# A nanobody against a DjlA-type co-chaperone domain from Melioribacter: side chains at the interface

## The target surface and the starting nanobody

The target was a co-chaperone DjlA N-terminal domain-containing protein from Melioribacter. The site posed a mixed chemical problem. Its middle was greasy, built from L5, I6, L12, L16, F42, F46, V50 and L60, while acidic residues (E49, D53, E56, E58) lay among and around these, with K13 as a lone basic residue. A binder therefore had to bury hydrophobic side chains and also answer charges placed close by.

Target sequence: MELSLIDRSNYLKGILILIGKDKKLSIKEKNMFKSLGKALGFGEEFCEEVMEDLLENEYLIEEPPRFEKKEIAKLFFKDGLKLALSDGDIHLYELNWLNLVAEKNELDKEWRLYTYNNFKEYYNGFDGNFEIEKILSHQT

Starting nanobody sequence: EVQLQASGGGLVQAGGSLRLSCAASRSIESLLRLGWYRQAPGKQRELVASIDIIELLKYPDSVKGRFAISRDNAENTVYLQMNSLKPEDTAVYYCNTITLDGESFWGQGTQVTVSS

Structure prediction before any mutation:
Amino acid sequence: MELSLIDRSNYLKGILILIGKDKKLSIKEKNMFKSLGKALGFGEEFCEEVMEDLLENEYLIEEPPRFEKKEIAKLFFKDGLKLALSDGDIHLYELNWLNLVAEKNELDKEWRLYTYNNFKEYYNGFDGNFEIEKILSHQT
Amino acid sequence: EVQLQASGGGLVQAGGSLRLSCAASRSIESLLRLGWYRQAPGKQRELVASIDIIELLKYPDSVKGRFAISRDNAENTVYLQMNSLKPEDTAVYYCNTITLDGESFWGQGTQVTVSS
């Protein structure tokens, strides 16, 4: 599966909105975001700049992204859960954002619930791997 | 390489509006960041508005609520809508882009003069 520049940018945007909801980014969240951005083909400097710009109360258009394929949206939901659960708790606004993106991409409610419960029960902290990297490993 | 052509400057009375245009020589959908900067005589060039590939918008406090950046991907054109213009907005305005590999390209300036 090939990930378009539009899908990569929407993926990064969607994650930035998720982690920036309370306008506070932990060191862990910043590092995870930069690592994700690198995997998506964005430079570290750009990732640092957009995080700084978000914290300065700049405008971000919070329209839920639509991905080319539902498979990408499923990876986004899982990676979003990895980020949101990294601090042990998921905030209502983070869950709401993940659900808005899932609805925009027509992801089944039963799949979302199963996936959320599976992560909540078995997720033992970020292991250094994003779900999106599973499809990016076939791109060189 | 990206060639940028800025236009739309001119003389306007305080309280008036202008719309600047910046035409790009290639698709703007693939550009990391698009921006407008301005430079008044004796001052440093300063950011006025930017929009990046993830659609994050940035404005300095001096223009927030008065200026709006937008893009038209079909026309490969970036706009700056300037409303409620003040004499202190008088400057040469430049458009700029940054490519995905980090290269920066500048357009020629267009003069904006706001009279009281």

Residues are numbered sequentially along each chain. In the starting model, the nanobody's CDR2 covered most of the site: I53 and I54 lay on the hydrophobic patch, E55 paired with the target's K13, and K58 with its D53. From CDR1, L32 met F42 and F46 while R33 formed a salt bridge with E49. L100 in CDR3 touched L5. Both the structures and the rankings reported here were computed, and no binding was measured.

## The edge of CDR1 and the tip of CDR3

The first mutant carried E29Q, in CDR1. It ranked higher than the starting design and became the current lead. E29 had only grazed the target's L5, and Q29 grazed L5 and I6. The contact hardly grew, so the likelier benefit was the loss of a negative charge beside two hydrophobic residues.

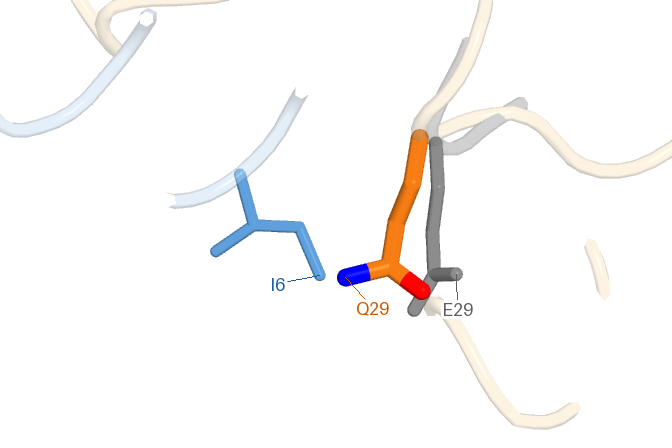
E29Q in CDR1, with the target's I6; the old side chain is gray, the new one orange and the target blue. Each close-up shows one of several predicted models, with close polar atoms joined by dashes; the text follows the consensus of the predictions, so the two can differ.

The next mutant combined S30L in CDR1 with L100R in CDR3. The modelled interaction became much weaker, and the lead was kept. L30 gained a hydrophobic contact with the target's L5, where S30 had made only a slight one. R100 still touched L5 and its side chain hydrogen-bonded to the backbone of G41, but the contact with F42 was gone. Placing a charge where a greasy side chain had met F42 probably cost more than the new bond returned, though the pair was not separated.

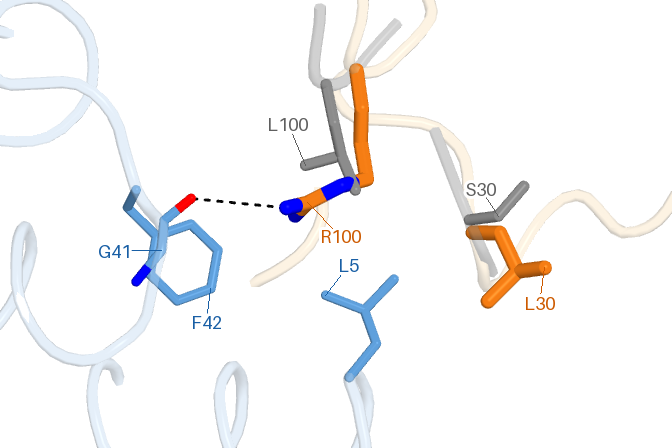
S30L and L100R, with the target's L5, G41 and F42.

## Along CDR2

D52P replaced a CDR2 residue that rested against the target's F46. By the model, this mutant was far less likely to bind, and it was dropped. The prediction no longer settled on a confident placement, so there were no new contacts to compare. Proline restricts the backbone, which may have disturbed the loop.

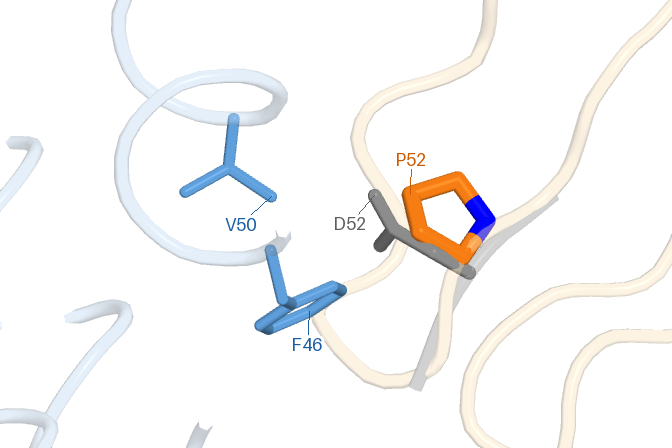
D52P in CDR2, with the target's F46 and V50.

S30F and I53L were then introduced together. The predicted effect was strongly negative, and the lead stayed in place. In the lead, I53 sat on L5, F42 and F46 of the target, while S30 merely brushed L5. No reliable pose was predicted for the mutant, and the damage cannot be assigned to the larger aromatic at 30 or to the reshaped side chain at 53.

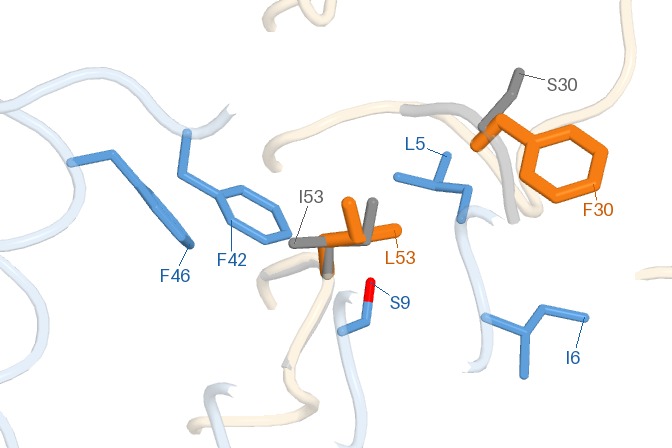
S30F and I53L, with the target's L5, I6, S9, F42 and F46.

Y59S changed a residue near the end of CDR2. The ranking was essentially unchanged, and the substitution was not carried forward. In the lead, the nanobody's Y59 had no steady contact with the target, and S59 came only marginally near E58. With so little to lose, trading a large aromatic for a small polar residue plausibly mattered little.

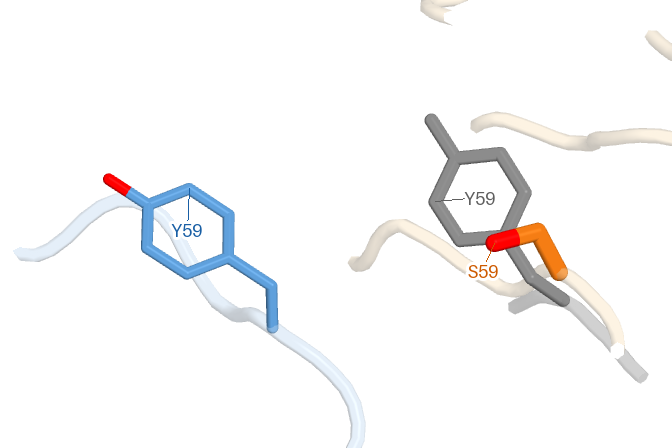
Y59S in CDR2, with the target's Y59.

## The contacts with F46 and E49

L32A and R33E altered two neighbours in CDR1. The mutant ranked far lower, and the lead was retained. L32 had been resting on the target's F46 and R33 had bridged E49; afterwards no confident pose remained. An acidic side chain at 33 would be expected to repel E49, and alanine offers less surface to F46, but the two effects were not told apart.

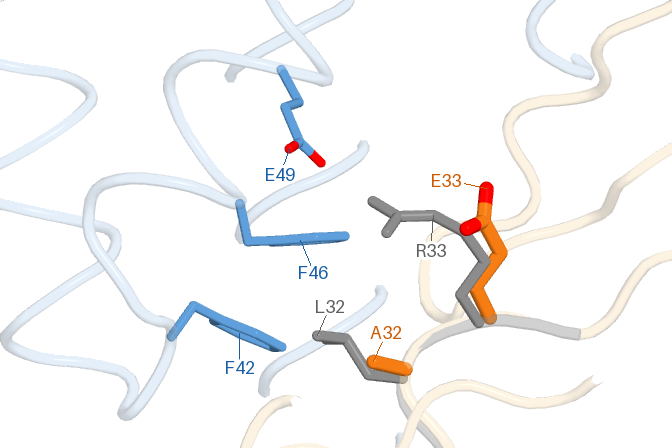
L32A and R33E in CDR1, with the target's F42, F46 and E49.

D52T returned to the CDR2 residue facing F46. The modelled interaction was neither clearly stronger nor clearly weaker, so the lead did not change. T52 kept the contact with F46, which suggests that the negative charge of D52 was not needed there.

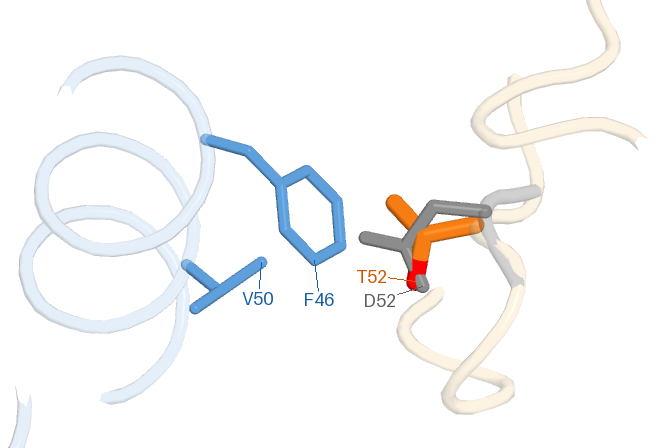
D52T in CDR2, with the target's F46 and V50.

R33K and L100M were made together, one in CDR1 and one in CDR3. By the model, this mutant was more likely to bind, and it became the current lead. K33 preserved the salt bridge with the target's E49, and M100 still covered L5 and F42. Both substitutions conserved the character of the side chain, positive in one case and hydrophobic in the other. The unchanged contacts do not explain the gain, nor show which change supplied it.

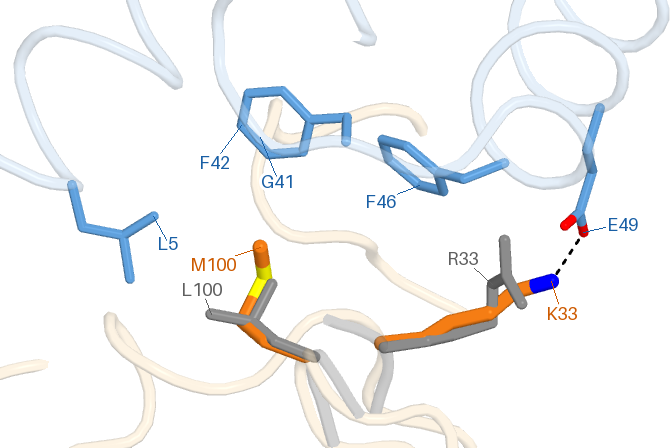
R33K and L100M, with the target's L5, G41, F42, F46 and E49.

L32E and K33R formed the next mutant. The predicted effect was negative, and neither change was kept. E32 still touched the target's F46 and R33 still bridged E49, but M100 lost its contact with L5. A charged side chain is a poor partner for the aromatic F46, a probable contributor, although K33R could also have played a part.

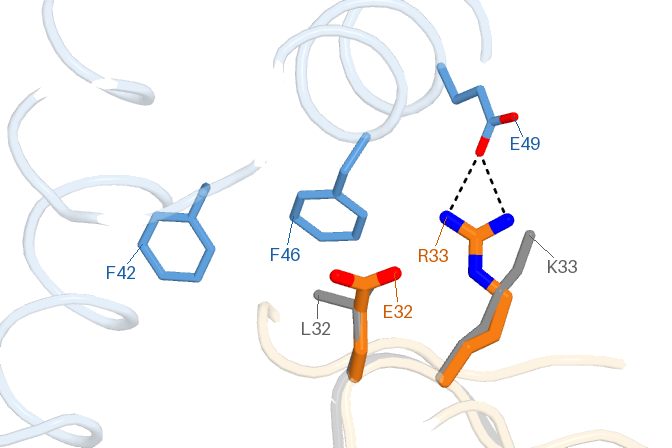
L32E and K33R in CDR1, with the target's F42, F46 and E49.

## CDR2 from position 52 to position 57

D52S left the ranking about where it was, and the lead was unchanged. S52 rested on the target's F46 just as D52 had. Like threonine, serine is small, polar and uncharged, so the result again suggested that this spot did not depend on a negative charge.

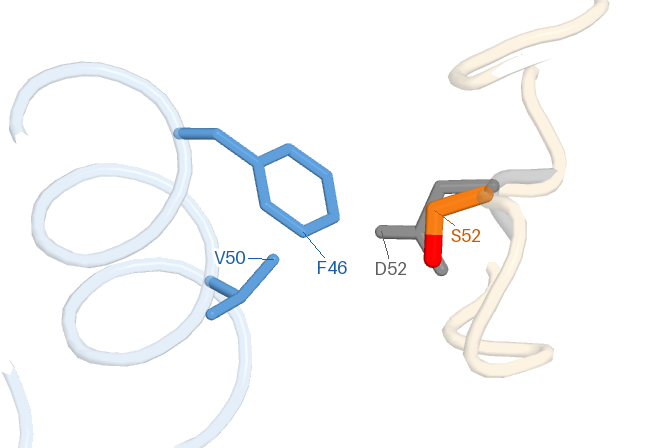
D52S in CDR2, with the target's F46 and V50.

K33R, L56T and L57F were tested in one mutant. It ranked lower than the lead and was set aside. R33 held the salt bridge with the target's E49. T56 only grazed V50, D53 and L60, where L56 had packed firmly and had also reached E58. F57 touched Y59 and I61, but the backbone hydrogen bond between position 57 and the target's Y59 disappeared. The smaller side chain at 56 probably weakened the packing, but three simultaneous changes leave the cause open.

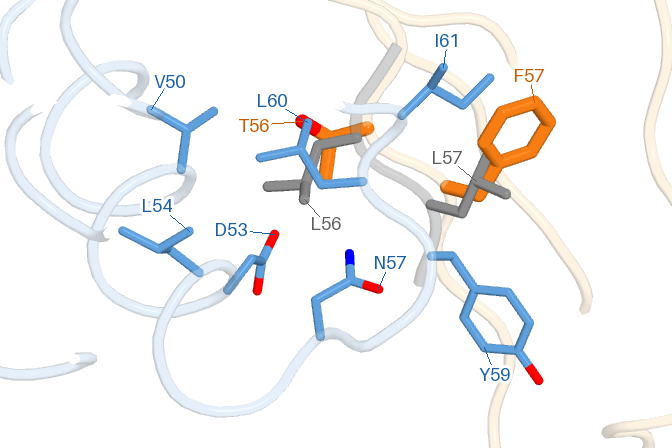
L56T and L57F in CDR2, with the target's V50, D53, L54, N57, Y59, L60 and I61.

D52V was paired with M100L, which restored the earlier leucine in CDR3. The modelled interaction weakened greatly, and the lead stood. V52 still met the target's F46, and L100 still met L5 and F42. L56 gained a contact with N57, while L57 lost its backbone bond to Y59. These modest shifts do not account for so large a drop, and the two substitutions were not separated.

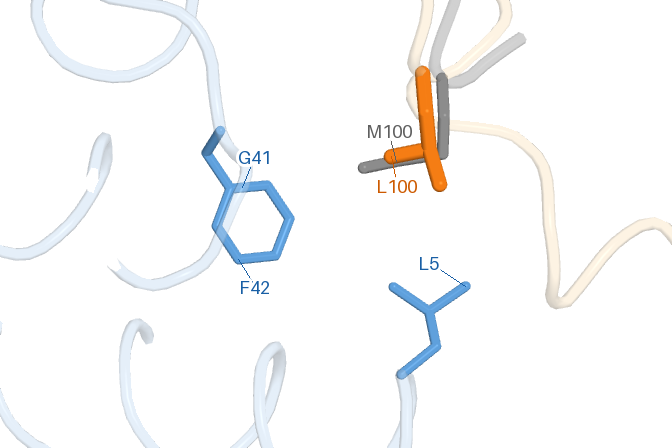
M100L in CDR3, with the target's L5, G41 and F42.

S30G and I54F came next. This mutant was much less likely to bind, by the model, and was rejected. F54 touched more of the target than I54 had, adding L16 and F46 to S9, L12, K13 and V50, and its backbone hydrogen-bonded to K13. Elsewhere, however, E55 lost its salt bridge with K13, L56 left D53, L57 lost its backbone bond to Y59, and the nanobody's D52 came close to the like-charged D53. The bulk of phenylalanine may have displaced its neighbours, though S30G remains a confounder.

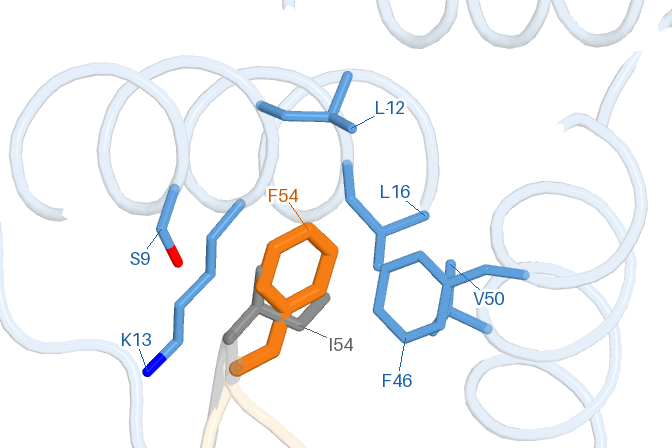
I54F in CDR2, with the target's S9, L12, K13, L16, F46 and V50.

## Between E49 and the hydrophobic patch

K33F was made alone. It ranked below the lead, which was kept. The salt bridge with the target's E49 vanished and F33 found no steady contact in its place. I54 newly touched F46, but L57 lost its backbone bond to Y59. The simplest inference is that an uncharged aromatic could not replace a positive charge opposite E49.

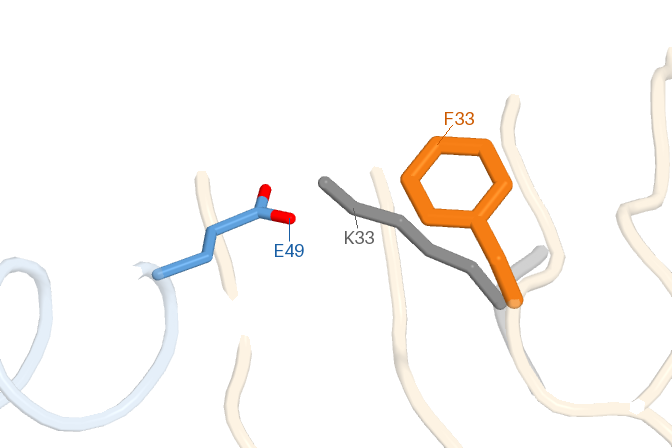
K33F in CDR1, with the target's E49.

D52N and I54L, both in CDR2, produced no real change in ranking, and the lead remained. N52 stayed on the target's F46. L54 kept S9, L12, K13 and V50 and added F46, while L56 and K58 lost contacts with D53 and L57 lost its backbone bond to Y59. Leucine matches isoleucine in size and greasiness, which may be why the swap was tolerated.

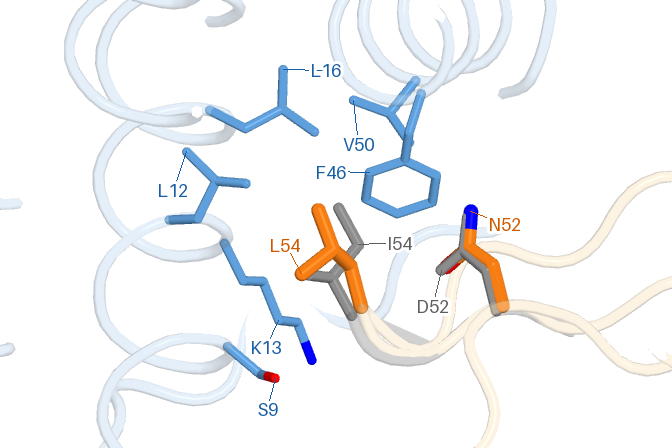
D52N and I54L in CDR2, with the target's S9, L12, K13, L16, F46 and V50.

I53Y, a single substitution, had a strongly negative predicted effect and was discarded. I53 had been lying against the target's L5 and F46; with tyrosine, no confident pose was found. A larger side chain carrying a polar group probably suited this hydrophobic spot badly.

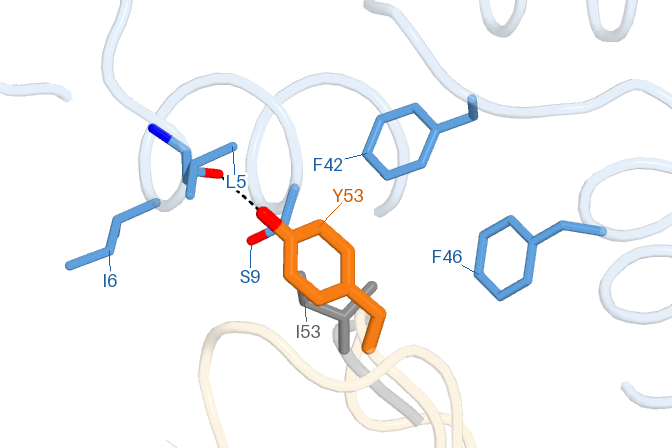
I53Y in CDR2, with the target's L5, I6, S9, F42 and F46.

## Across CDR1 and CDR2

L34M, D52S and L56T were combined. The mutant ranked higher and became the current lead. Neither L34 nor M34 steadily touched the target, and S52 held the contact with F46. T56 packed on V50 and Y59, giving up D53, E58 and L60. Around them, Q29 met I6, K33 also packed on E49, and L57 reached L60 while losing its backbone bond to Y59. D52S had been neutral by itself, so the gain probably came from another change or from the combination; the contacts do not decide which.

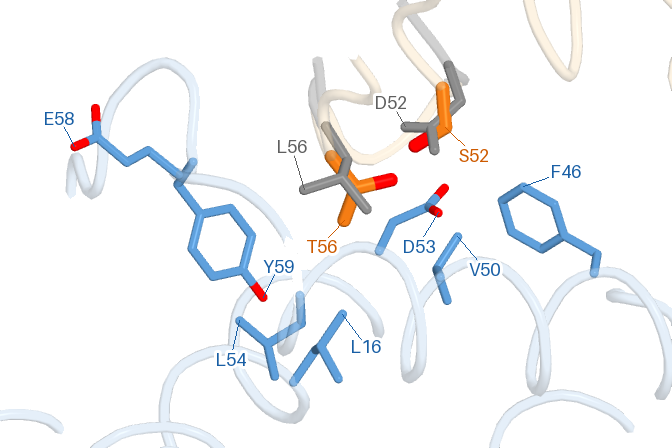
D52S and L56T in CDR2, with the target's L16, F46, V50, D53, L54, E58 and Y59.

## The complete interface

That mutant was the best design overall and ranked far above the starting nanobody. It combined E29Q, R33K, L34M, D52S, L56T and L100M, and its interface was predicted with confidence.

Final nanobody sequence: EVQLQASGGGLVQAGGSLRLSCAASRSIQSLLKMGWYRQAPGKQRELVASISIIETLKYPDSVKGRFAISRDNAENTVYLQMNSLKPEDTAVYYCNTITMDGESFWGQGTQVTVSS

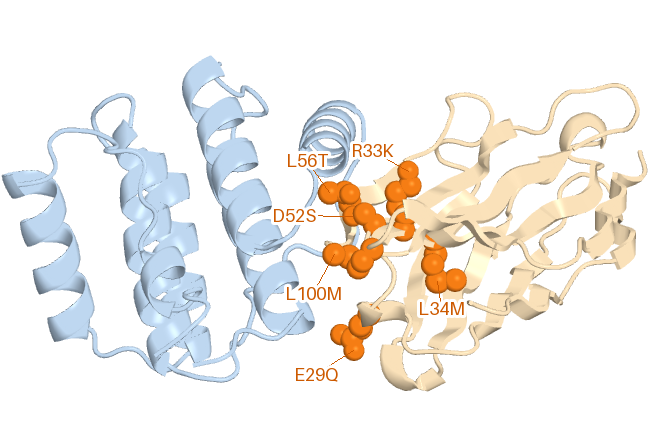
The whole final complex, with the target in pale blue, the nanobody in pale orange and the side chains that differ from the start as orange spheres.

## What this target wants from a binder

The predictions favored a hydrophobic core ringed by well-placed charge. In the final model, I53 lay on the target's L5 and F46, and I54 on S9, L12, K13 and V50. Position 53 was the less forgiving: tyrosine alone was severely unfavorable, and leucine failed alongside S30F. At 54, leucine was tolerated together with D52N, whereas phenylalanine fared badly alongside S30G despite touching more of the target.

Position 33 favored a positive charge opposite E49. Losing it to phenylalanine alone was harmful, and glutamate fell far behind in a paired mutant. Lysine may be preferable to arginine, but that comparison was never isolated. E55, which was not varied, answered K13 with the opposite charge.

Position 52 favored a small polar side chain against F46. Serine and threonine matched aspartate, and proline is best avoided; valine was tested only with M100L, so its poor showing is less certain. Positions 32 and 100 appeared to want hydrophobic side chains facing F42, F46 and L5, since charged replacements accompanied losses, though always with a second change. Whether methionine truly beats leucine at 100 is unresolved.

At the margins, glutamine was favored over glutamate at 29, and position 59 tolerated serine. Threonine at 56 appeared in both a weaker and a stronger mutant, so its value seems to depend on its surroundings. Overall, the predictions favored keeping the isoleucines at 53 and 54 and the positive charge at 33, and warned against judging a substitution by added contact alone.